Target, an HPr domain-containing protein from Spirochaetaceae: MEKTSAIIHNEKGIHVRPSGLIFKAIMGYSGTIIVTKDGVDTEINDIISILTLGLGHNCQIEISVNGENEKEMIGILKGLFEKSYEFEEQ

Starting nanobody: QVQLQESGGGLVQAGGSLRLSCAASGRDFEILAAGWFRQAPGKEREFVAAILWDNGDLNYADSVKGRFTISRDNAKNTVYLQMNSLKPEDTAVYYCAAHVRRPTGILKTYWGQGTQVTVSS

The two are predicted to dock like this:
């Protein structure tokens, strides 16, 4: 089991588009991913579970991954949760 | 445990409308978010729409924006999907999902068994 903390840097938080990117990264992963926010644990396995977290700017979470390649997966997840997203192009 | 039951599926002509319902039942649970997914034969299950319970935020896949509307009835623990201007490519099994809080558990998503929607040209 691997655990890390993450801080949401994206100014608009983790809305549907960042949630979709996070889901793509975990799709087909056989292990268990849990995000803890304000002492509440949520198992992450779909876009709805991610959206439900309500992750706004500067929100702090703990990520835990238990499974095969958990060190690689948790690094990917921390990066995706902390990333600043820009979805509009000029 | 929480159980979800979809209803309202069926056969409809292109351009027509259907309204799907999904009722959640069980003991000692609170819905935090609910939504709809769909799966056509030979394809992966895809996201359609979701609604967050506390603030009412609505989220739609681009392919259904403007045609589908998700709504809820908190008193009945029920989520709805109004599907208008249906196209043959909307043909799929539609699955309801609800993300719930229980007093003693990790927050978790529960799934229904699906309801078939077939749109004929």
């Amino acid at each position: 089991m691997e655990k890390t903390s993450a801080i949401i840097h994206n100014e608009k938080g983790i809305h549907v588009r960042p949630s979709g990117l996070i889901f793509k990264a975990i799709m087909g992963y056989s292990g268990t991913i849990i995000v803890t926010k304000d002492g509440v644990d949520t198992e992450i396995n779909d876009i709805i579970s991610i959206l439900t977290l309500g992750l706004g700017h500067n929100c702090q979470i703990e990520i835990s991954v238990n499974g095969e390649n958990e060190k690689e997966m948790i690094g990917i997840l921390k990066g995706l949760f902390e990333k600043s997203y820009e979805f509009e192009e000029q | 445990q929480v159980q979800l039951q979809e209803s309202g599926g069926g056969l409809v002509q292109a351009g027509g409308s259907l309204r799907l319902s999904c009722a959640a039942s069980g003991r000692d649970f609170e819905i935090l978010a609910a939504g709809w997914f769909r799966q056509a034969p030979g394809k992966e299950r895809e996201f359609v729409a979701a609604i967050l319970w506390d603030n009412g935020d609505l989220n739609y896949a681009d392919s259904v924006k403007g045609r589908f509307t998700i709504s809820r009835d908190n008193a009945k623990n029920t989520v709805y999907l109004q599907m208008n201007s249906l196209k043959p490519e909307d043909t799929a099994v539609y699955y309801c999902a609800a993300h719930v809080r229980r007093p003693t558990g990790i927050l978790k998503t529960y799934w229904g068994q699906g309801t078939q929607v077939t749109v004929s040209s």

The site combines a helical patch on the target (V16, I47, I48, S49, L51, T52), an exposed strand (V40 to E43) and the D46 loop. The nanobody's CDR1, CDR2 and framework cover the patch, while CDR3 runs along the strand, its L107 making backbone hydrogen bonds to target D41 and E43. Numbering is sequential along each chain, not an antibody scheme.

All structures here, and all verdicts on binding, are computed rather than measured. Each round makes replacements in the reference, meaning the best nanobody so far.

The first round combines L32I, L52D and L107P, and is likely a major setback. In the reference, L32 touches target T52 and L52 touches target L51, but the variant has no reliable pose to compare. Proline lacks the backbone NH used in strand pairing, and aspartate puts a charge beside a greasy patch, so either could be responsible.

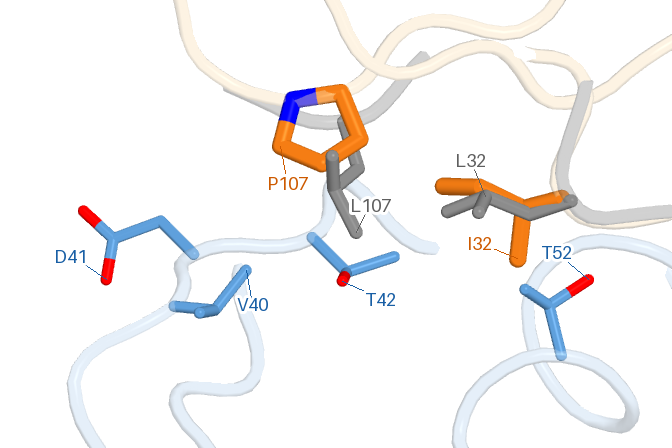
L107P and L32I overlaid on the reference pose near target V40, D41, T42 and T52, with old side chains gray, new ones orange and target residues blue. Each close-up shows one of several predicted models, with close polar atoms joined by dashes; a bond that most other predictions lack is treated as absent in the text.

With I106N, association with the target seems to deteriorate. The isoleucine lies against target D41, T42 and E43, and the model cannot place the asparagine variant with confidence. Polar as those neighbors are, the position probably needs a nonpolar side chain to cover their carbon atoms.

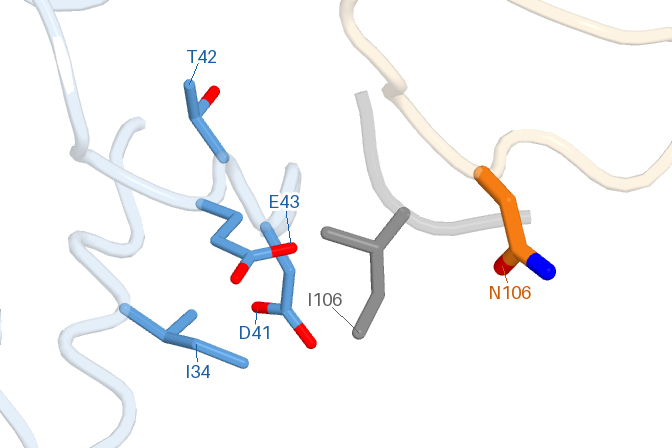
I106N overlaid on the reference pose beside target I34, D41, T42 and E43.

What is modeled next is I31V, P103S and K108R, which together appear to leave binding unaffected. Nanobody positions 31 and 103 make no lasting contact before or after. R108 forms a salt bridge with target E43, which the lysine only grazed, while L32 slips off target T52. Exposed salt bridges often gain little over hydration, and the starting design remains the reference.

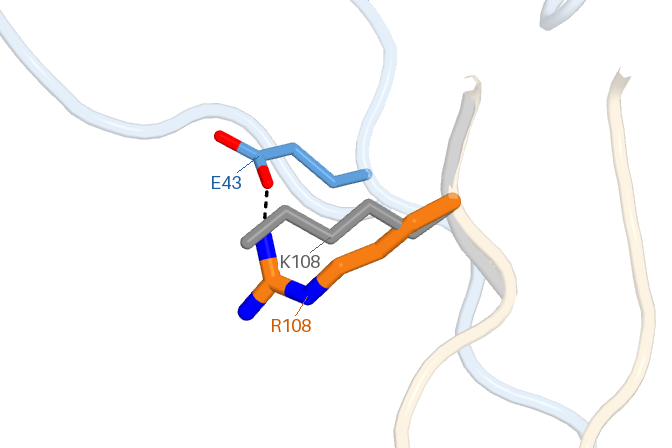
K108R next to target E43.

The variant with L52R, D57I and H99V is judged a far better predicted binder and becomes the reference. R52 trades leucine's contact with target L51 for a hydrogen bond to the backbone of target T52. V99 sits against target I48 and T52, where histidine met S49 and T52, and position 57 stays out of contact.

Nanobody F47 and A97 also reach target L51 and I48 respectively, though L32 and I106 lose some contact. A compact valine plausibly lets the hydrophobic patch seat more closely, but the three replacements share the credit.

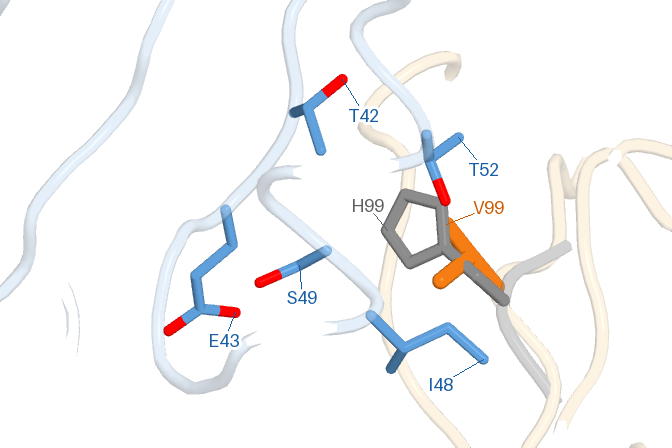
H99V among target T42, E43, I48, S49 and T52.

The pair G35I and R101M seems to hurt predicted binding badly. Nanobody G35 only skims target I48, as R101 does target V40, and no dependable pose emerges for the variant. My guess is that the glycine leaves room for I48 and isoleucine fills it, though R101M is not excluded.

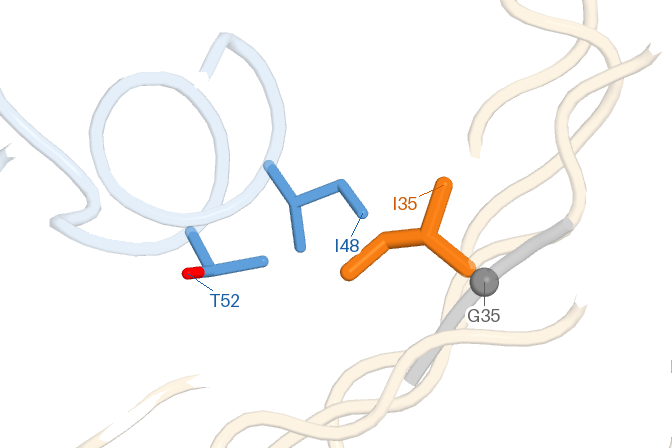
G35I near target I48 and T52.

Relative to the reference, R52F makes the nanobody a poorer predicted binder. The ring rests on target L51 and T52 but cannot donate arginine's hydrogen bond, and nanobody A97 loses target I48. New links from nanobody D62 to target R17 and from nanobody T109 to target D46 do not compensate. This end of the helix seems to prefer a donor to extra hydrophobic surface.

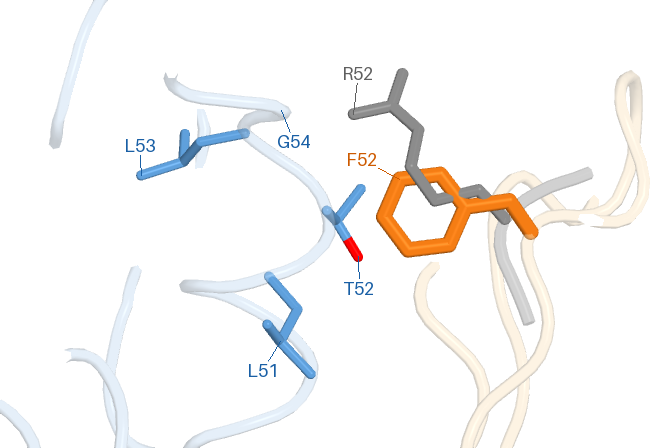
R52F beside target L51, T52, L53 and G54.

I106Y is likely a large setback. Tyrosine contacts target D41 and hydrogen-bonds to target E43, both only lightly touched by isoleucine in this reference. However, nanobody A33 and R52 let go of target T52, and F47 of target L51. The bulky ring may win its local contacts by shifting the nanobody off the helix.

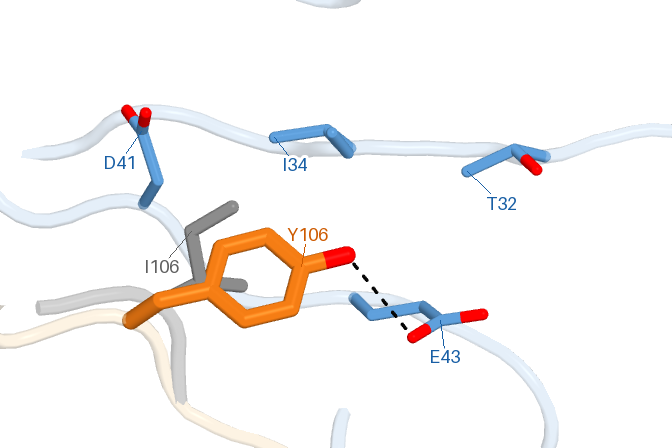
I106Y with target T32, I34, D41 and E43.

With A33G, N55D and L107Q, predicted binding seems to hold, so the reference stays. Q107 keeps the backbone pairing and the contacts with target V40 and T42, adding a hydrogen bond to T42. G33 has less contact with target T52 than alanine did, and position 55 remains off the interface. Position 107 evidently tolerates a polar group, although gains and losses could be cancelling.

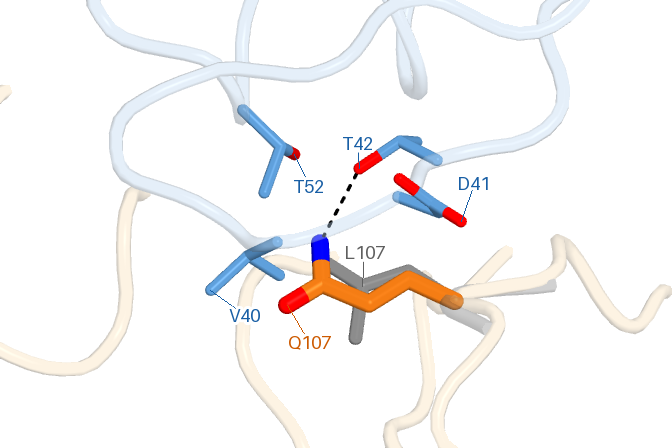
L107Q with target V40, D41, T42 and T52.

The next round models G105A with L107K, which appears to impair binding severely. K107 keeps all of leucine's strand contacts, while A105 loses glycine's slight touch on target D41. The nanobody also gives up the same helix contacts as with I106Y. Glycine may permit a CDR3 bend that alanine resists, but neither replacement is tested alone.

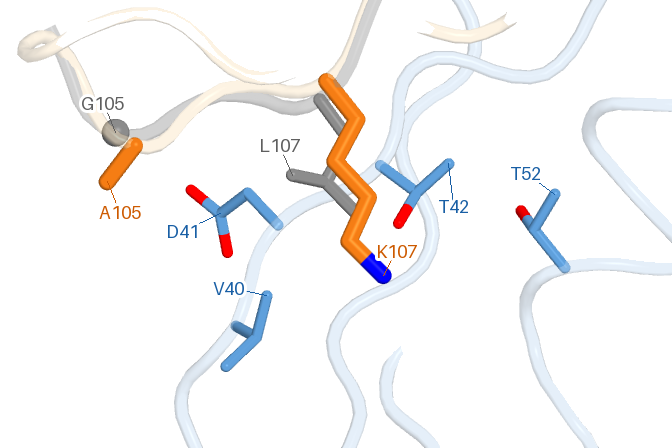
L107K and G105A with target V40, D41, T42 and T52.

The R52L, V99A and L107T variant is predicted to bind worse than the reference. L52 returns to target L51 without the hydrogen bond, and T107 stays paired to the strand but loses target V40. A99 keeps target T52, yet it and nanobody A50 and A97 all lose target I48. Uncovering that isoleucine is a plausible cost, among several.

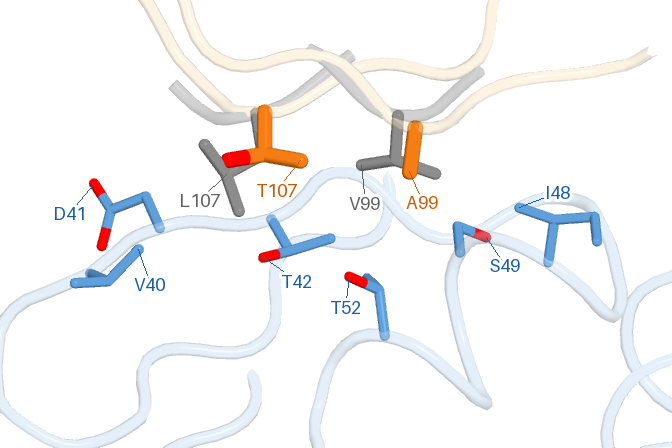
L107T and V99A with target V40, D41, T42, I48, S49 and T52.

A50S with L107D seems to do nothing to predicted binding, and neither is kept. S50 meets target I48 just as alanine did. D107 loses target V40 but retains T42 and the backbone bonds, while nanobody I106 gains contact with target I34, T42 and E43. That even an acid is tolerated beside this acidic strand suggests the backbone does much of the work.

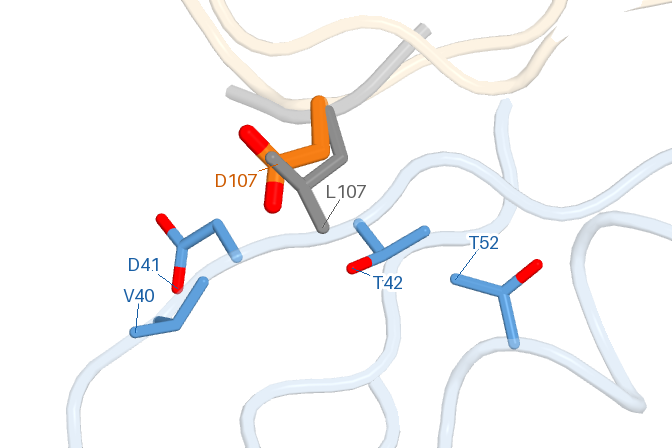
L107D with target V40, D41, T42 and T52.

Compared with the reference, L32G and V99L give a weaker binder in the model. G32 loses leucine's faint contact with target T52. L99 lies against target T42 and S49, leaving the I48 and T52 that valine covered. Valine may simply be the best-fitting size, although both alternatives here came with other replacements.

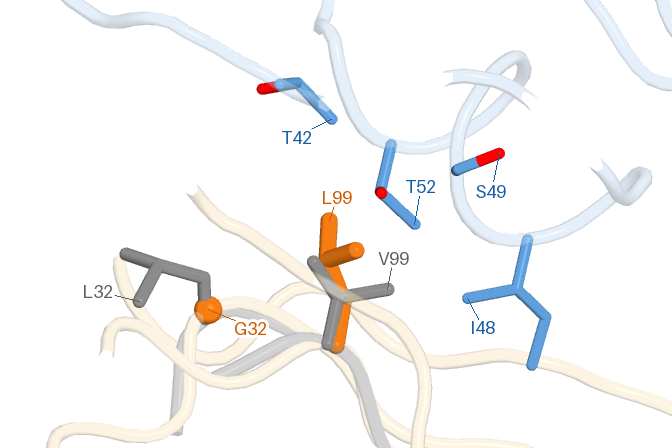
V99L and L32G with target T42, I48, S49 and T52.

L32N is likely an improvement, and it becomes the reference. Both side chains only brush target T52, so the contacts do not explain the gain. An amide may suit this partly exposed edge better than leucine.

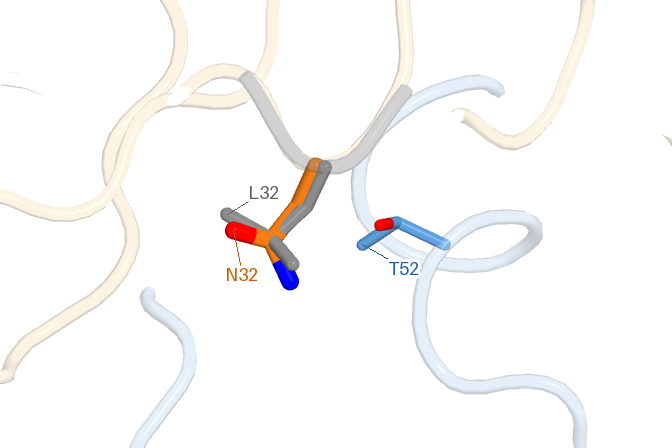
L32N beside target T52.

With R52N, R101Q and L107R, the modeled association seems unchanged, and the reference stands. N52 hydrogen-bonds to the backbone of target T52, which arginine only skims in this reference, so that bond is not constant across models. Q101 grazes target V40 as arginine did, and R107 preserves the strand contacts. Tolerance of a positive charge at 107 shifts suspicion for the earlier loss toward G105A.

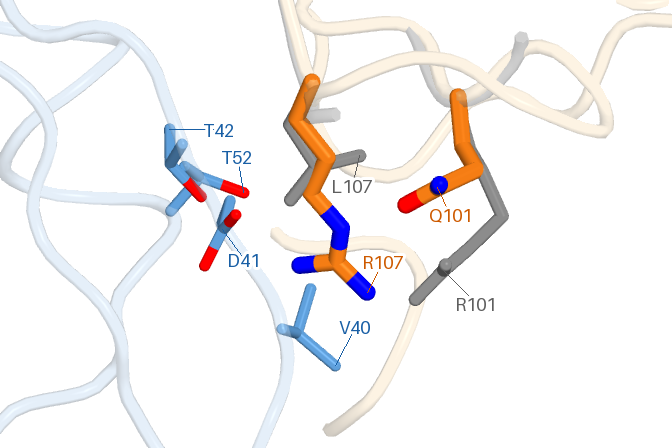
L107R and R101Q with target V40, D41, T42 and T52.

Modeled together, N59L, G105L and T109V appear to impair binding greatly. L59 keeps target L51 but loses V16, and L105 only brushes target V40 and D41. V109 presses on target I48 and S49 more than threonine did, while nanobody A50 loses I48. The cause is not isolated, but this is again a large predicted loss in a variant lacking G105.

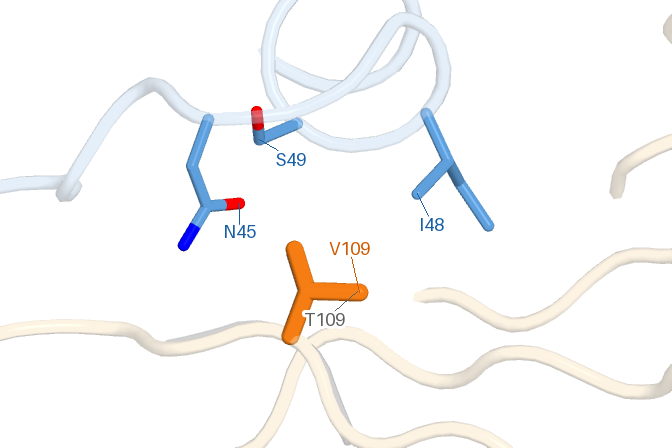
T109V near target N45, I48 and S49.

The L107V variant is judged worse in predicted binding. Valine keeps the backbone bonds and target T42 but no longer reaches target V40. Since the aspartate variant lost V40 without a net penalty, reach may not be the whole story. Branching close to the backbone, shared with threonine, could fit poorly here.

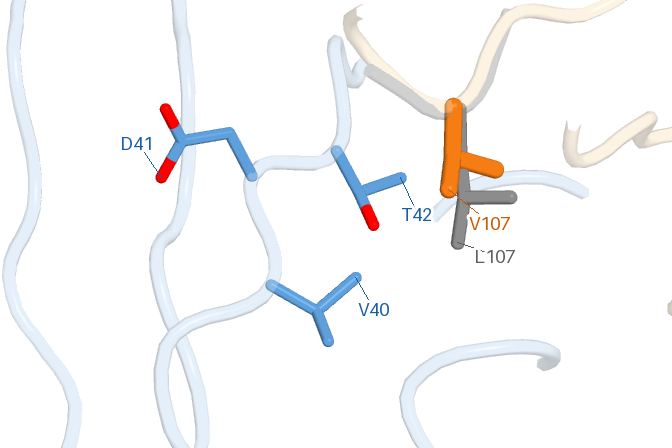
L107V against target V40, D41 and T42.

The combination of A33S and L107M seems to help predicted binding and becomes the reference. S33 keeps alanine's contact with target T52 and adds a hydrogen bond. Nanobody N32 now bonds to both the backbone and side chain of that threonine, and R52 settles against it. M107 reproduces leucine's contacts. The visible gains cluster around the serine, but methionine's share cannot be separated.

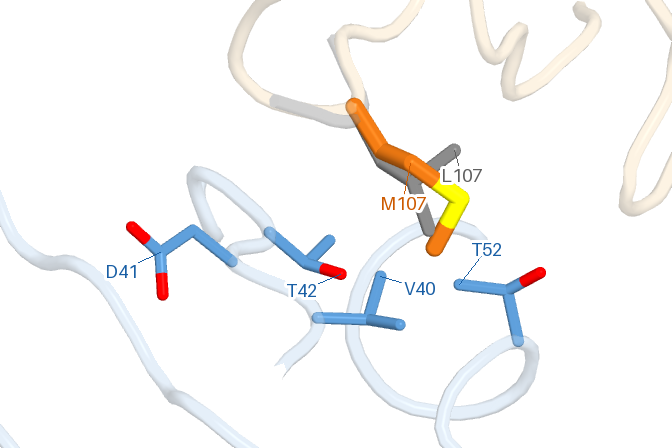
L107M with target V40, D41, T42 and T52.

That last design is the best overall. It carries L32N, A33S, L52R, D57I, H99V and L107M, has a confidently modeled interface, and is predicted to bind far better than the start.

Its sequence: QVQLQESGGGLVQAGGSLRLSCAASGRDFEINSAGWFRQAPGKEREFVAAIRWDNGILNYADSVKGRFTISRDNAKNTVYLQMNSLKPEDTAVYYCAAVVRRPTGIMKTYWGQGTQVTVSS

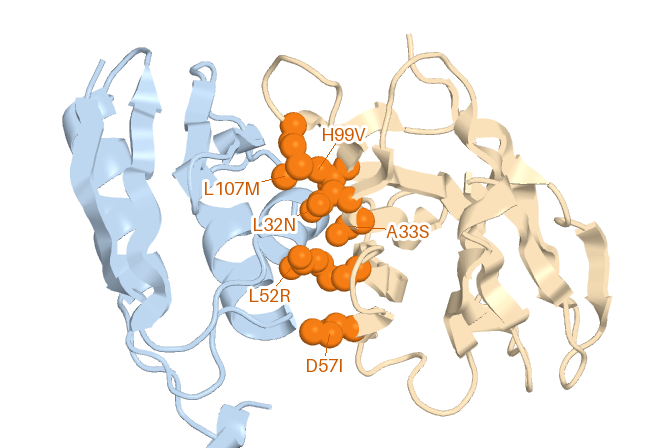
The final complex, with the target pale blue, the nanobody pale orange and side chains that differ from the start as orange spheres.

For this target, the predictions favor a close hydrophobic fit around its I48, supplied by nanobody F37, A50, A97 and a compact V99, with F47 and N59 covering target V16 and L51. Around target T52 they favor hydrogen-bond donors: asparagine at nanobody position 32, serine at 33, and arginine or possibly asparagine at 52. Nanobody R45 and W111 meet target D46 in the final model, though neither was varied.

Along the target strand, they favor isoleucine at nanobody position 106 and intact backbone pairing at 107, where methionine or leucine fits and several polar side chains are tolerated.

The replacements to avoid on predicted grounds are phenylalanine at 52, asparagine or tyrosine at 106, and valine at 107. With less certainty, because they were only tried in combination, also avoid proline at 107, resizing V99, and replacing G35 or G105.